# Mutating a minibinder against a lamin tail domain-containing protein

The target was a lamin tail domain-containing protein from Oscillatoriales.

Target sequence: MLVILGVYSWLSTSPASAQVAIAEINYKGKVKGSESDEYIEIVNNGSTPADLSGWRIEAGNVDQVFYFPARTILNPGDRIRVYTNEIHPEWGGFSFASNQPIWNNKGDEGLLYDAAGNLVASQRYSS

Starting binder: VPLPKPMTPEQEAAAREQVRLIKENRKNGNKYGPLTPEQQAEFAEDMKDYDPGAGYRALKKAKKQ

Co-folded model of the target and the binder:
């Protein structure tokens, strides 16, 4: 009998990078046409600072990527957003700089990768 | 002591320049990312003292008053 309970790949549940999560994908922006005010919100749910240097966000339906710059530190409990085409300093000021919507209104998946390319968070939604 | 501002004018200018460069590079078919490594390094230097969570903390504090 080789069935191992709690397949070891889940038992730690939280390498340090897994404490950073997607809090929300606001896929239906209020700005008509461009939906420039769409965003993905990132939170550090952990107890230690997270260095997001070189981390990236991808959407599942478009060939667009956002890379976090070097020395982007997200402290415990802090939140930031990456907007489709707006700069909001109160949310970190990050933008995909896309003239087109990033987040498909019918459904999409947000993917957060660390600097080594490991998937650390994902969120799928449908309308 | 007043609350820290989310961005200085220099940091705001850097953020706008990043947006401009991403759009420029997209017109040129940048397959390996929205910014070149050099452009990323320049942006990182312009933003080296930036605290991306400061704005959220200020919003959170204002809402609790």
């Amino acid at each position: 009998m080789l069935v191992i309970l709690g397949v070891y790949s889940w038992l730690s549940t939280s390498p340090a990078s897994a404490q950073v999560a997607i809090a929300e994908i606001n896929y239906k922006g209020k700005v008509k046409g461009s939906e420039s005010d769409e965003y993905i919100e990132i939170v550090n749910n952990g107890s230690t600072p997270a260095d997001l240097s070189g981390w990236r966000i991808e959407a599942g339906n478009v060939d667009q990527v956002f890379y976090f710059p070097a020395r982007t530190i997200l402290n415990p409990g802090d939140r930031i957003r990456v907007y489709t085409n707006e700069i909001h300093p109160e949310w970190g000021g990050f933008s995909f700089a896309s003239n087109q919507p990033i987040w498909n209104n019918k459904g999409d998946e947000g993917l957060l990768y660390d600097a080594a390319g490991n998937l650390v968070a994902s969120q799928r939604y449908s309308s | 002591v007043p609350l820290p501002k989310p961005m200085t004018p220099e940091q705001e200018a850097a953020a706008r320049e990043q947006v401009r460069l991403i759009k420029e590079n997209r017109k040129n078919g940048n397959k390996y990312g929205p910014l070149t490594p050099e452009q990323q390094a320049e942006f990182a230097e312009d933003m080296k003292d930036y605290d991306p969570g400061a704005g959220y903390r200020a919003l959170k504090k204002a809402k609790k008053q």

Nothing was tested at the bench: all structures and effects on binding here are a model's predictions.

Round 1. Let's talk about I22->R + R26->E + K48->L. It badly hurt predicted binding, so the starting design remained the parent. The binder's I22 had rested on target A97, while its R26 hydrogen-bonded to target Q64 and the backbone of F96 and A97; K48 only grazed the target. The variant could not be placed reliably, but glutamate cannot donate hydrogen bonds as arginine does, a plausible part of the problem.

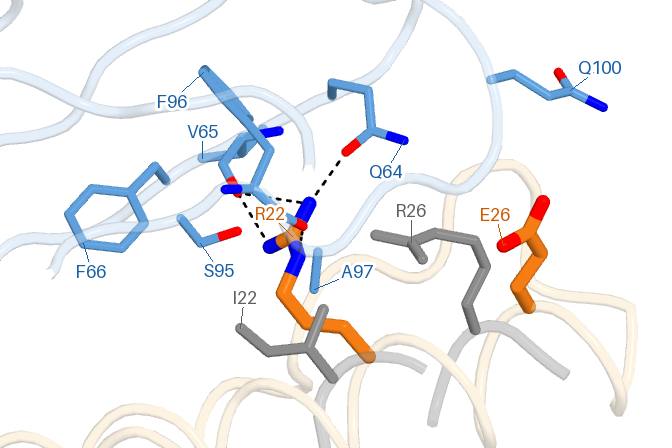
I22->R and R26->E near target Q64, F96 and A97, with old side chains in gray, new ones in orange and target residues in blue. The close-ups each come from a single predicted structure, whose polar contacts are dashed; the text goes by what most predictions agree on, which may be fewer bonds.

Round 2. With R26->D + Y56->H + R57->L introduced, predicted affinity fell sharply, and no dependable pose emerged. In the parent's third helix, Y56 lay against target D78, R79 and W91, and R57 formed a salt bridge with D78. Leucine cannot form that bridge, histidine offers a smaller ring, and position 26 had again turned acidic. Any of these could have contributed.

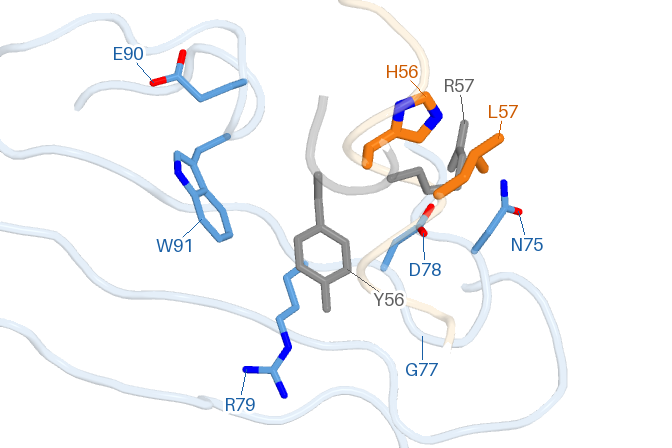
Y56->H and R57->L, overlaid on the parent's pose, near target D78, R79 and W91.

Round 3. Once V19->I + Y56->A + L59->I was made, the modelled interaction was undermined. The binder's V19 had touched target I87 and A97, and its L59 had touched E90 and W91. The variant's placement was uncertain. Removing the Y56 ring was the most drastic change, though the subtler reshaping at 19 and 59 may also have mattered.

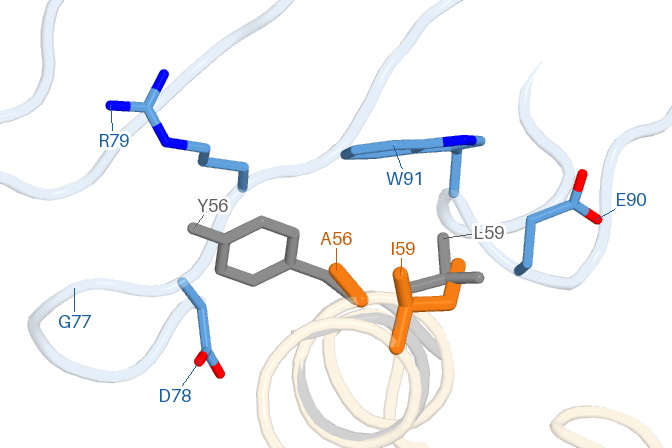
Y56->A and L59->I beside target D78, R79, E90 and W91.

Round 4. According to the prediction, the F43->R + Y50->S + G55->Y variant bound far worse than the parent. The binder's F43 had sat against target P69, Y50 had hydrogen-bonded to the backbone of target G92, and G55 had just brushed E90. With no trustworthy pose, we can only infer that losing two aromatic rings, or adding bulk at a glycine, spoiled the fit.

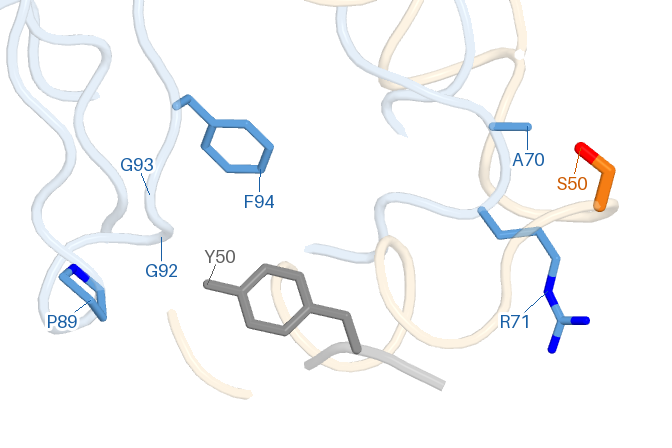
Y50->S, overlaid on the parent's pose, near target R71, G92 and F94.

Round 5. The A15->M + R16->K + Y50->W variant was a keeper, predicted to bind better, and became the parent. The binder's W50 gave up tyrosine's hydrogen bond but lay against target R71, T72 and F94. M15 reached target G93 and F94 where alanine had touched I87, and K16 stayed on I87. Elsewhere, binder M7 and Q18 picked up target G92 and P69, while K23 lost its bond to N99. Larger hydrophobic side chains around F94 plausibly helped, though no mutation was tried alone.

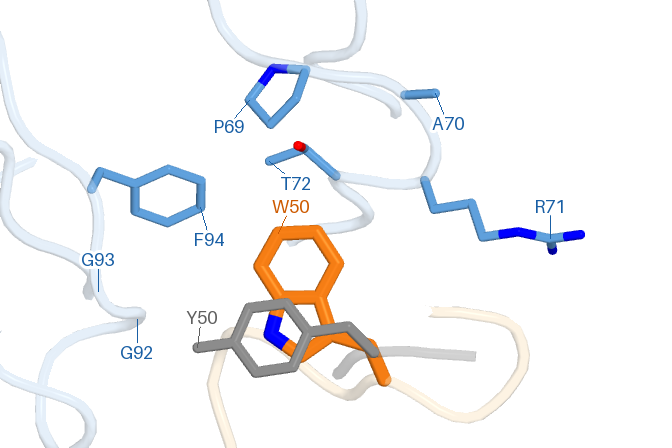
Y50->W among target R71, T72, G92 and F94.

Round 6. Next came Q40->R + A44->M, which severely hurt predicted binding. In the parent's second helix, Q40 hydrogen-bonded to the backbone of target A70, and A44 sat against target R71, bonding to it through its own backbone. The variant had no convincing pose. Methionine may have crowded that close approach, or the new arginine may have been repelled by R71.

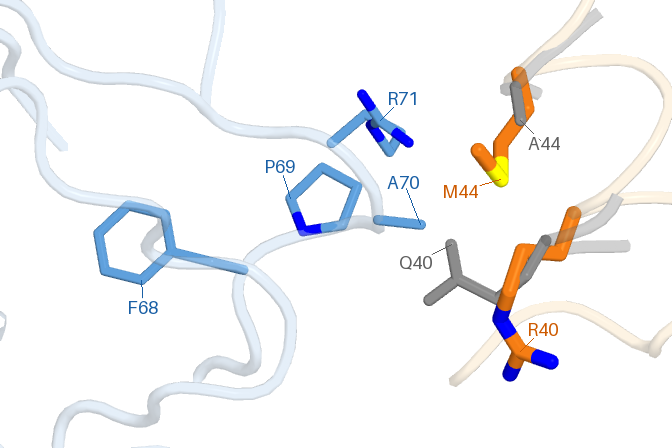
Q40->R and A44->M beside target P69, A70 and R71.

Round 7. With Q40->E + K61->A introduced, predicted affinity rose, and both mutations were carried forward. The binder's E40 kept the hydrogen bond to the backbone of target A70, and position 61 had no lasting target contact before or after. The contacts did not explain the gain.

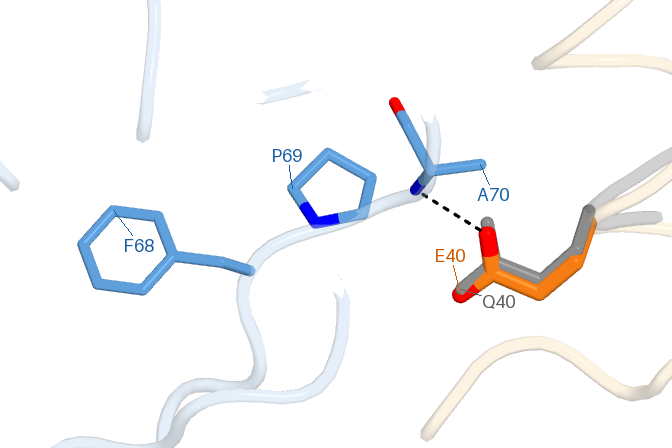
Q40->E next to target F68, P69 and A70.

Round 8. Once Q18->F + E40->D + K48->E was made, the computed interaction weakened, so the parent stayed. The binder's F18 added target F66 to the existing P69 contact, and D40 still bonded to target A70. However, E48 only skimmed target R71, where lysine had rested against it. Binder M47 gained R71, while V19 lost A97. The cost may have come from position 48 or the shorter acid at 40.

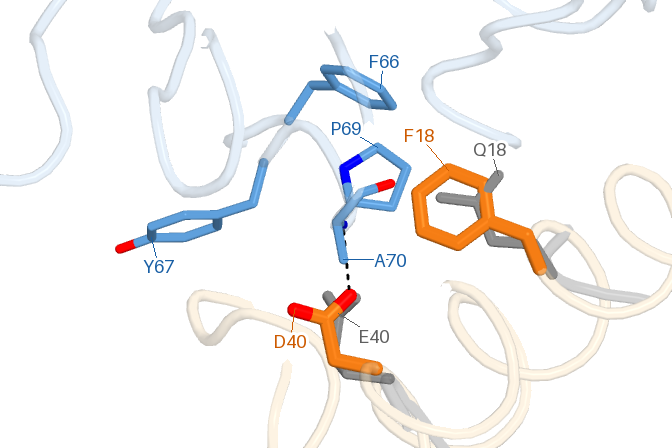
Q18->F and E40->D near target F66, P69 and A70.

Round 9. The model had the K16->R + Y32->R + W50->Y variant binding worse than the parent. The binder's Y32 had hydrogen-bonded to target D63 and lain along D63, Q64 and V65. Arginine made salt bridges with target E58 and D63, but lost Q64 and approached the target's positively charged R56. Position 16 stayed on target I87, while Y50 returned to G92, giving up R71, T72 and F94. Charge repulsion and lost packing may have outweighed the new bridges.

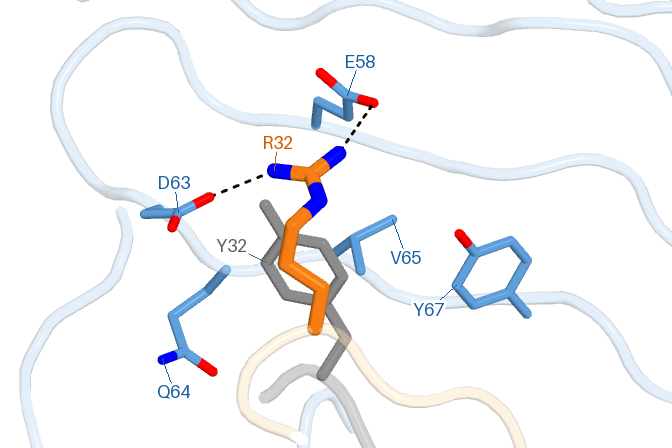
Y32->R near target E58, D63, Q64 and V65.

Round 10. The V19->I + R26->I variant was one to drop, with far weaker predicted binding. The binder's I26 made no stable contact, losing arginine's hydrogen bonds to the backbone of target F96 and A97. I19 touched target S95 instead of I87 and A97. Binder I22, K23 and K31 also lost interactions with target A97, N85 and D63, respectively, suggesting that this whole side of the interface had loosened.

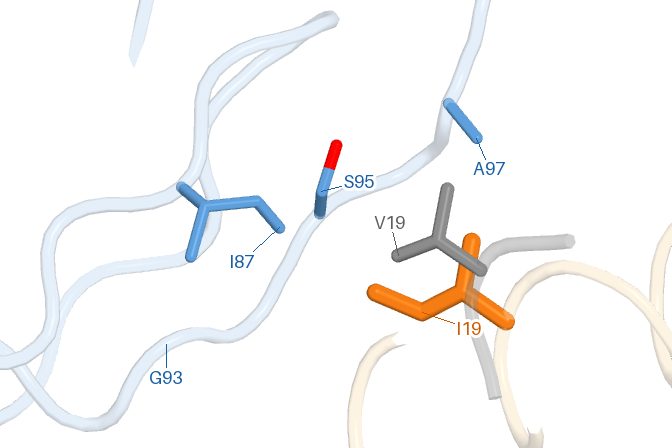
V19->I among target I87, S95 and A97.

Round 11. Now consider R26->K + W50->R. It greatly hurt predicted binding, leaving no reliable pose. Lysine kept the charge at binder position 26 but had a smaller hydrogen-bonding tip to offer the backbone of target F96 and A97. Arginine at 50 replaced a broad ring with a positive charge where tryptophan had met target R71. Either could have been costly.

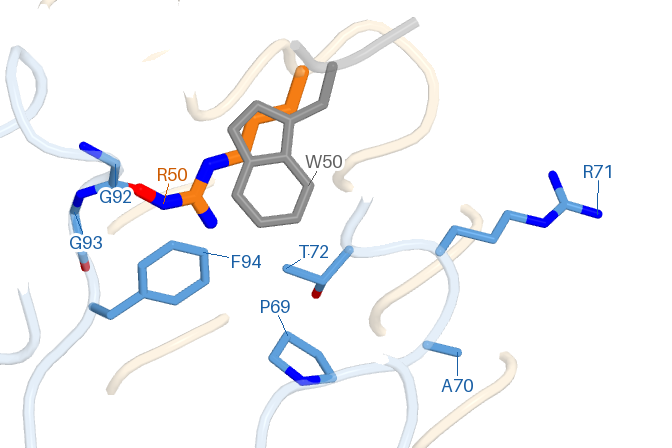
W50->R near target R71, T72 and F94.

Round 12. With E45->F + W50->E + L59->Y introduced, predicted affinity plunged. The binder's E45 had hardly reached target R71, whereas W50 and L59 both provided real packing. The variant's pose was unresolved. Glutamate might seem a natural partner for R71, but it probably could not replace tryptophan's surface, and tyrosine may have fitted poorly against target E90 and W91.

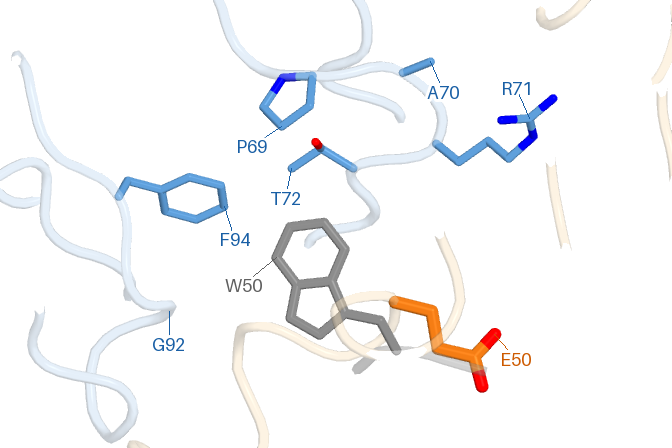
W50->E near target R71, T72 and F94.

Round 13. Once M15->A + Y32->H + W50->F was made, the modelled interaction was heavily undermined. Each mutation shrank a binder side chain that touched the target: M15 at G93, Y32 along D63 to V65, and W50 at R71, T72 and F94. No pose could be trusted, but the combined loss of surface was a reasonable explanation.

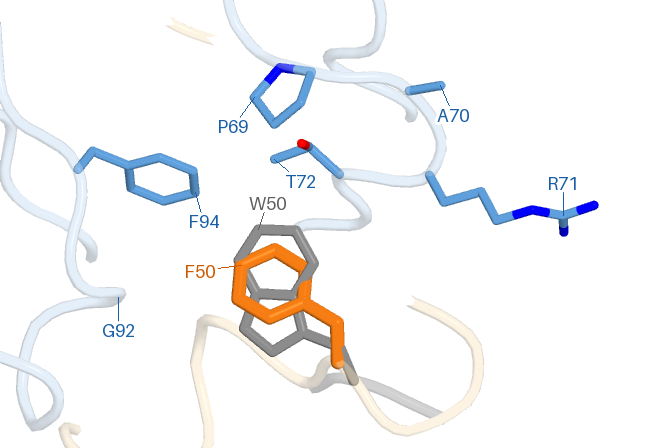
W50->F near target R71, T72 and F94.

Round 14. According to the prediction, the E12->D + Q18->F + P34->Q variant bound better, and it became the parent. The binder's F18 again covered target F66 and P69, a hydrophobic patch suited to its ring. Q34 kept the contact with target Y67, and the shorter D12 drew back from P89. Binder Y32 and M47 gained contacts, while V19, K23 and P52 each lost some. Q18->F had also appeared in round 8's setback, so its companions evidently mattered.

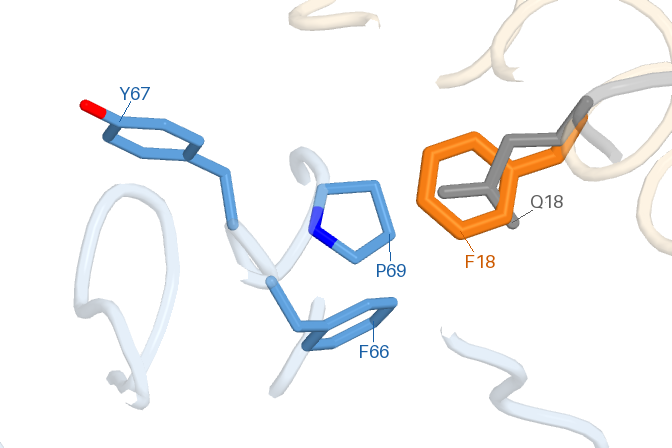
Q18->F beside target F66, Y67 and P69.

Round 15. The I22->Q + G53->R variant was a drop, predicted to bind far worse. The binder's Q22 stayed on target A97 and added a hydrogen bond to the S95 backbone, while R53 touched target D78, which glycine had barely reached. Elsewhere, contacts were both gained and lost, with binder M7, F43 and M47 among the losers. None of this clearly explained so large a fall, though replacing a helix's hydrophobic residue or its glycine could have strained the fold.

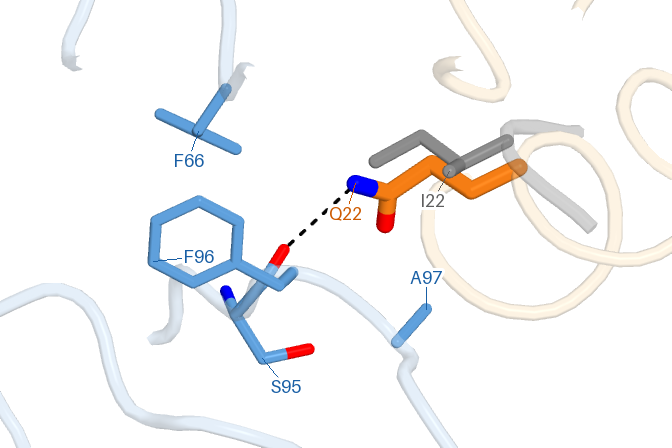
I22->Q near target S95, F96 and A97.

Round 16. Let's turn to R26->K + W50->R + L59->K. It did serious harm to predicted binding. The binder's K26 retained the hydrogen bonds to the backbone of target F96 and A97. R50 bonded to target G92 and touched F94 but lost R71 and T72, while K59 kept W91 and lost E90. This pointed toward lost packing at 50 and 59, without clearing the lysine at 26.

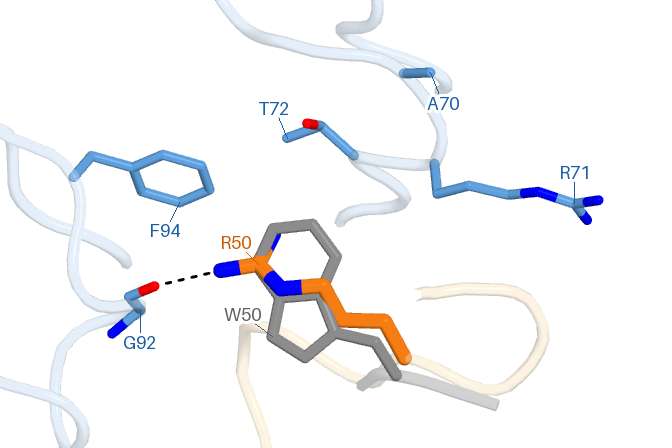
W50->R among target R71, T72, G92 and F94.

Round 17. With P6->Y + K31->Y introduced, predicted affinity held about steady, and the parent was retained. The binder's Y6 touched target P89 and E90 just as proline had. Y31 stayed against target D63 without lysine's salt bridge. These loop positions may be tolerant, or the two effects may have cancelled.

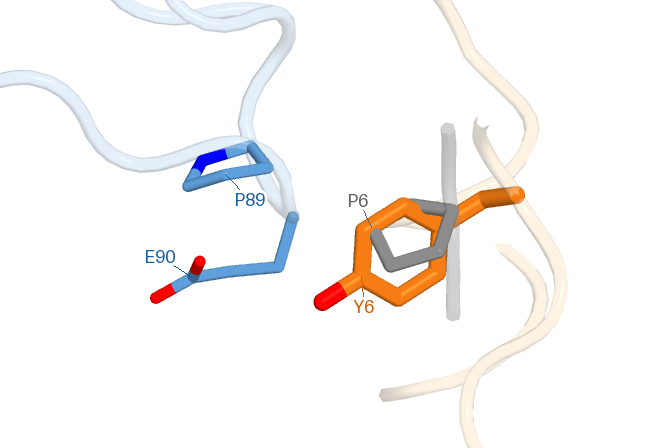
P6->Y beside target P89 and E90.

The best design was the round 14 variant, with a confidently modelled interface and far better predicted binding than the start. It carried E12->D + A15->M + R16->K + Q18->F + P34->Q + Q40->E + Y50->W + K61->A.

Final binder: VPLPKPMTPEQDAAMKEFVRLIKENRKNGNKYGQLTPEQEAEFAEDMKDWDPGAGYRALKAAKKQ

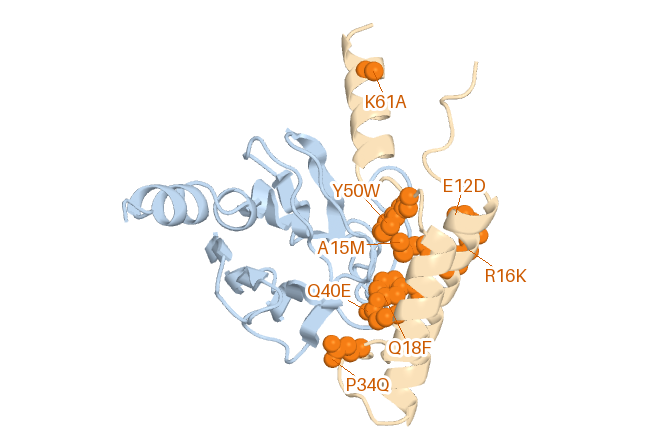
The final complex, with the target in pale blue, the binder in pale orange and side chains that differ from the start as orange spheres.

So what did this target want? Mutations always came in groups, so each preference is an inference. The predictions favored broad hydrophobic packing: binder W50 against target R71, T72 and F94, M15 on G93 and F94, F18 and F43 around P69, and I22 and V19 on A97 and I87. They also favored keeping the binder's Y56 and L59 against target W91.

The favored polar contacts were binder R26 reaching the backbone of target F96 and A97, Y32 bonding to D63, E40 bonding to the A70 backbone, and R57 pairing with D78. Every variant that replaced R26, even with lysine, was predicted to be far worse.

The predictions argued against smaller or charged residues at binder position 50, smaller ones at 56, a polar one at 22, and extra bulk at A44, G53 or G55. They also gave no reason to trade established packing for a new hydrogen bond or salt bridge.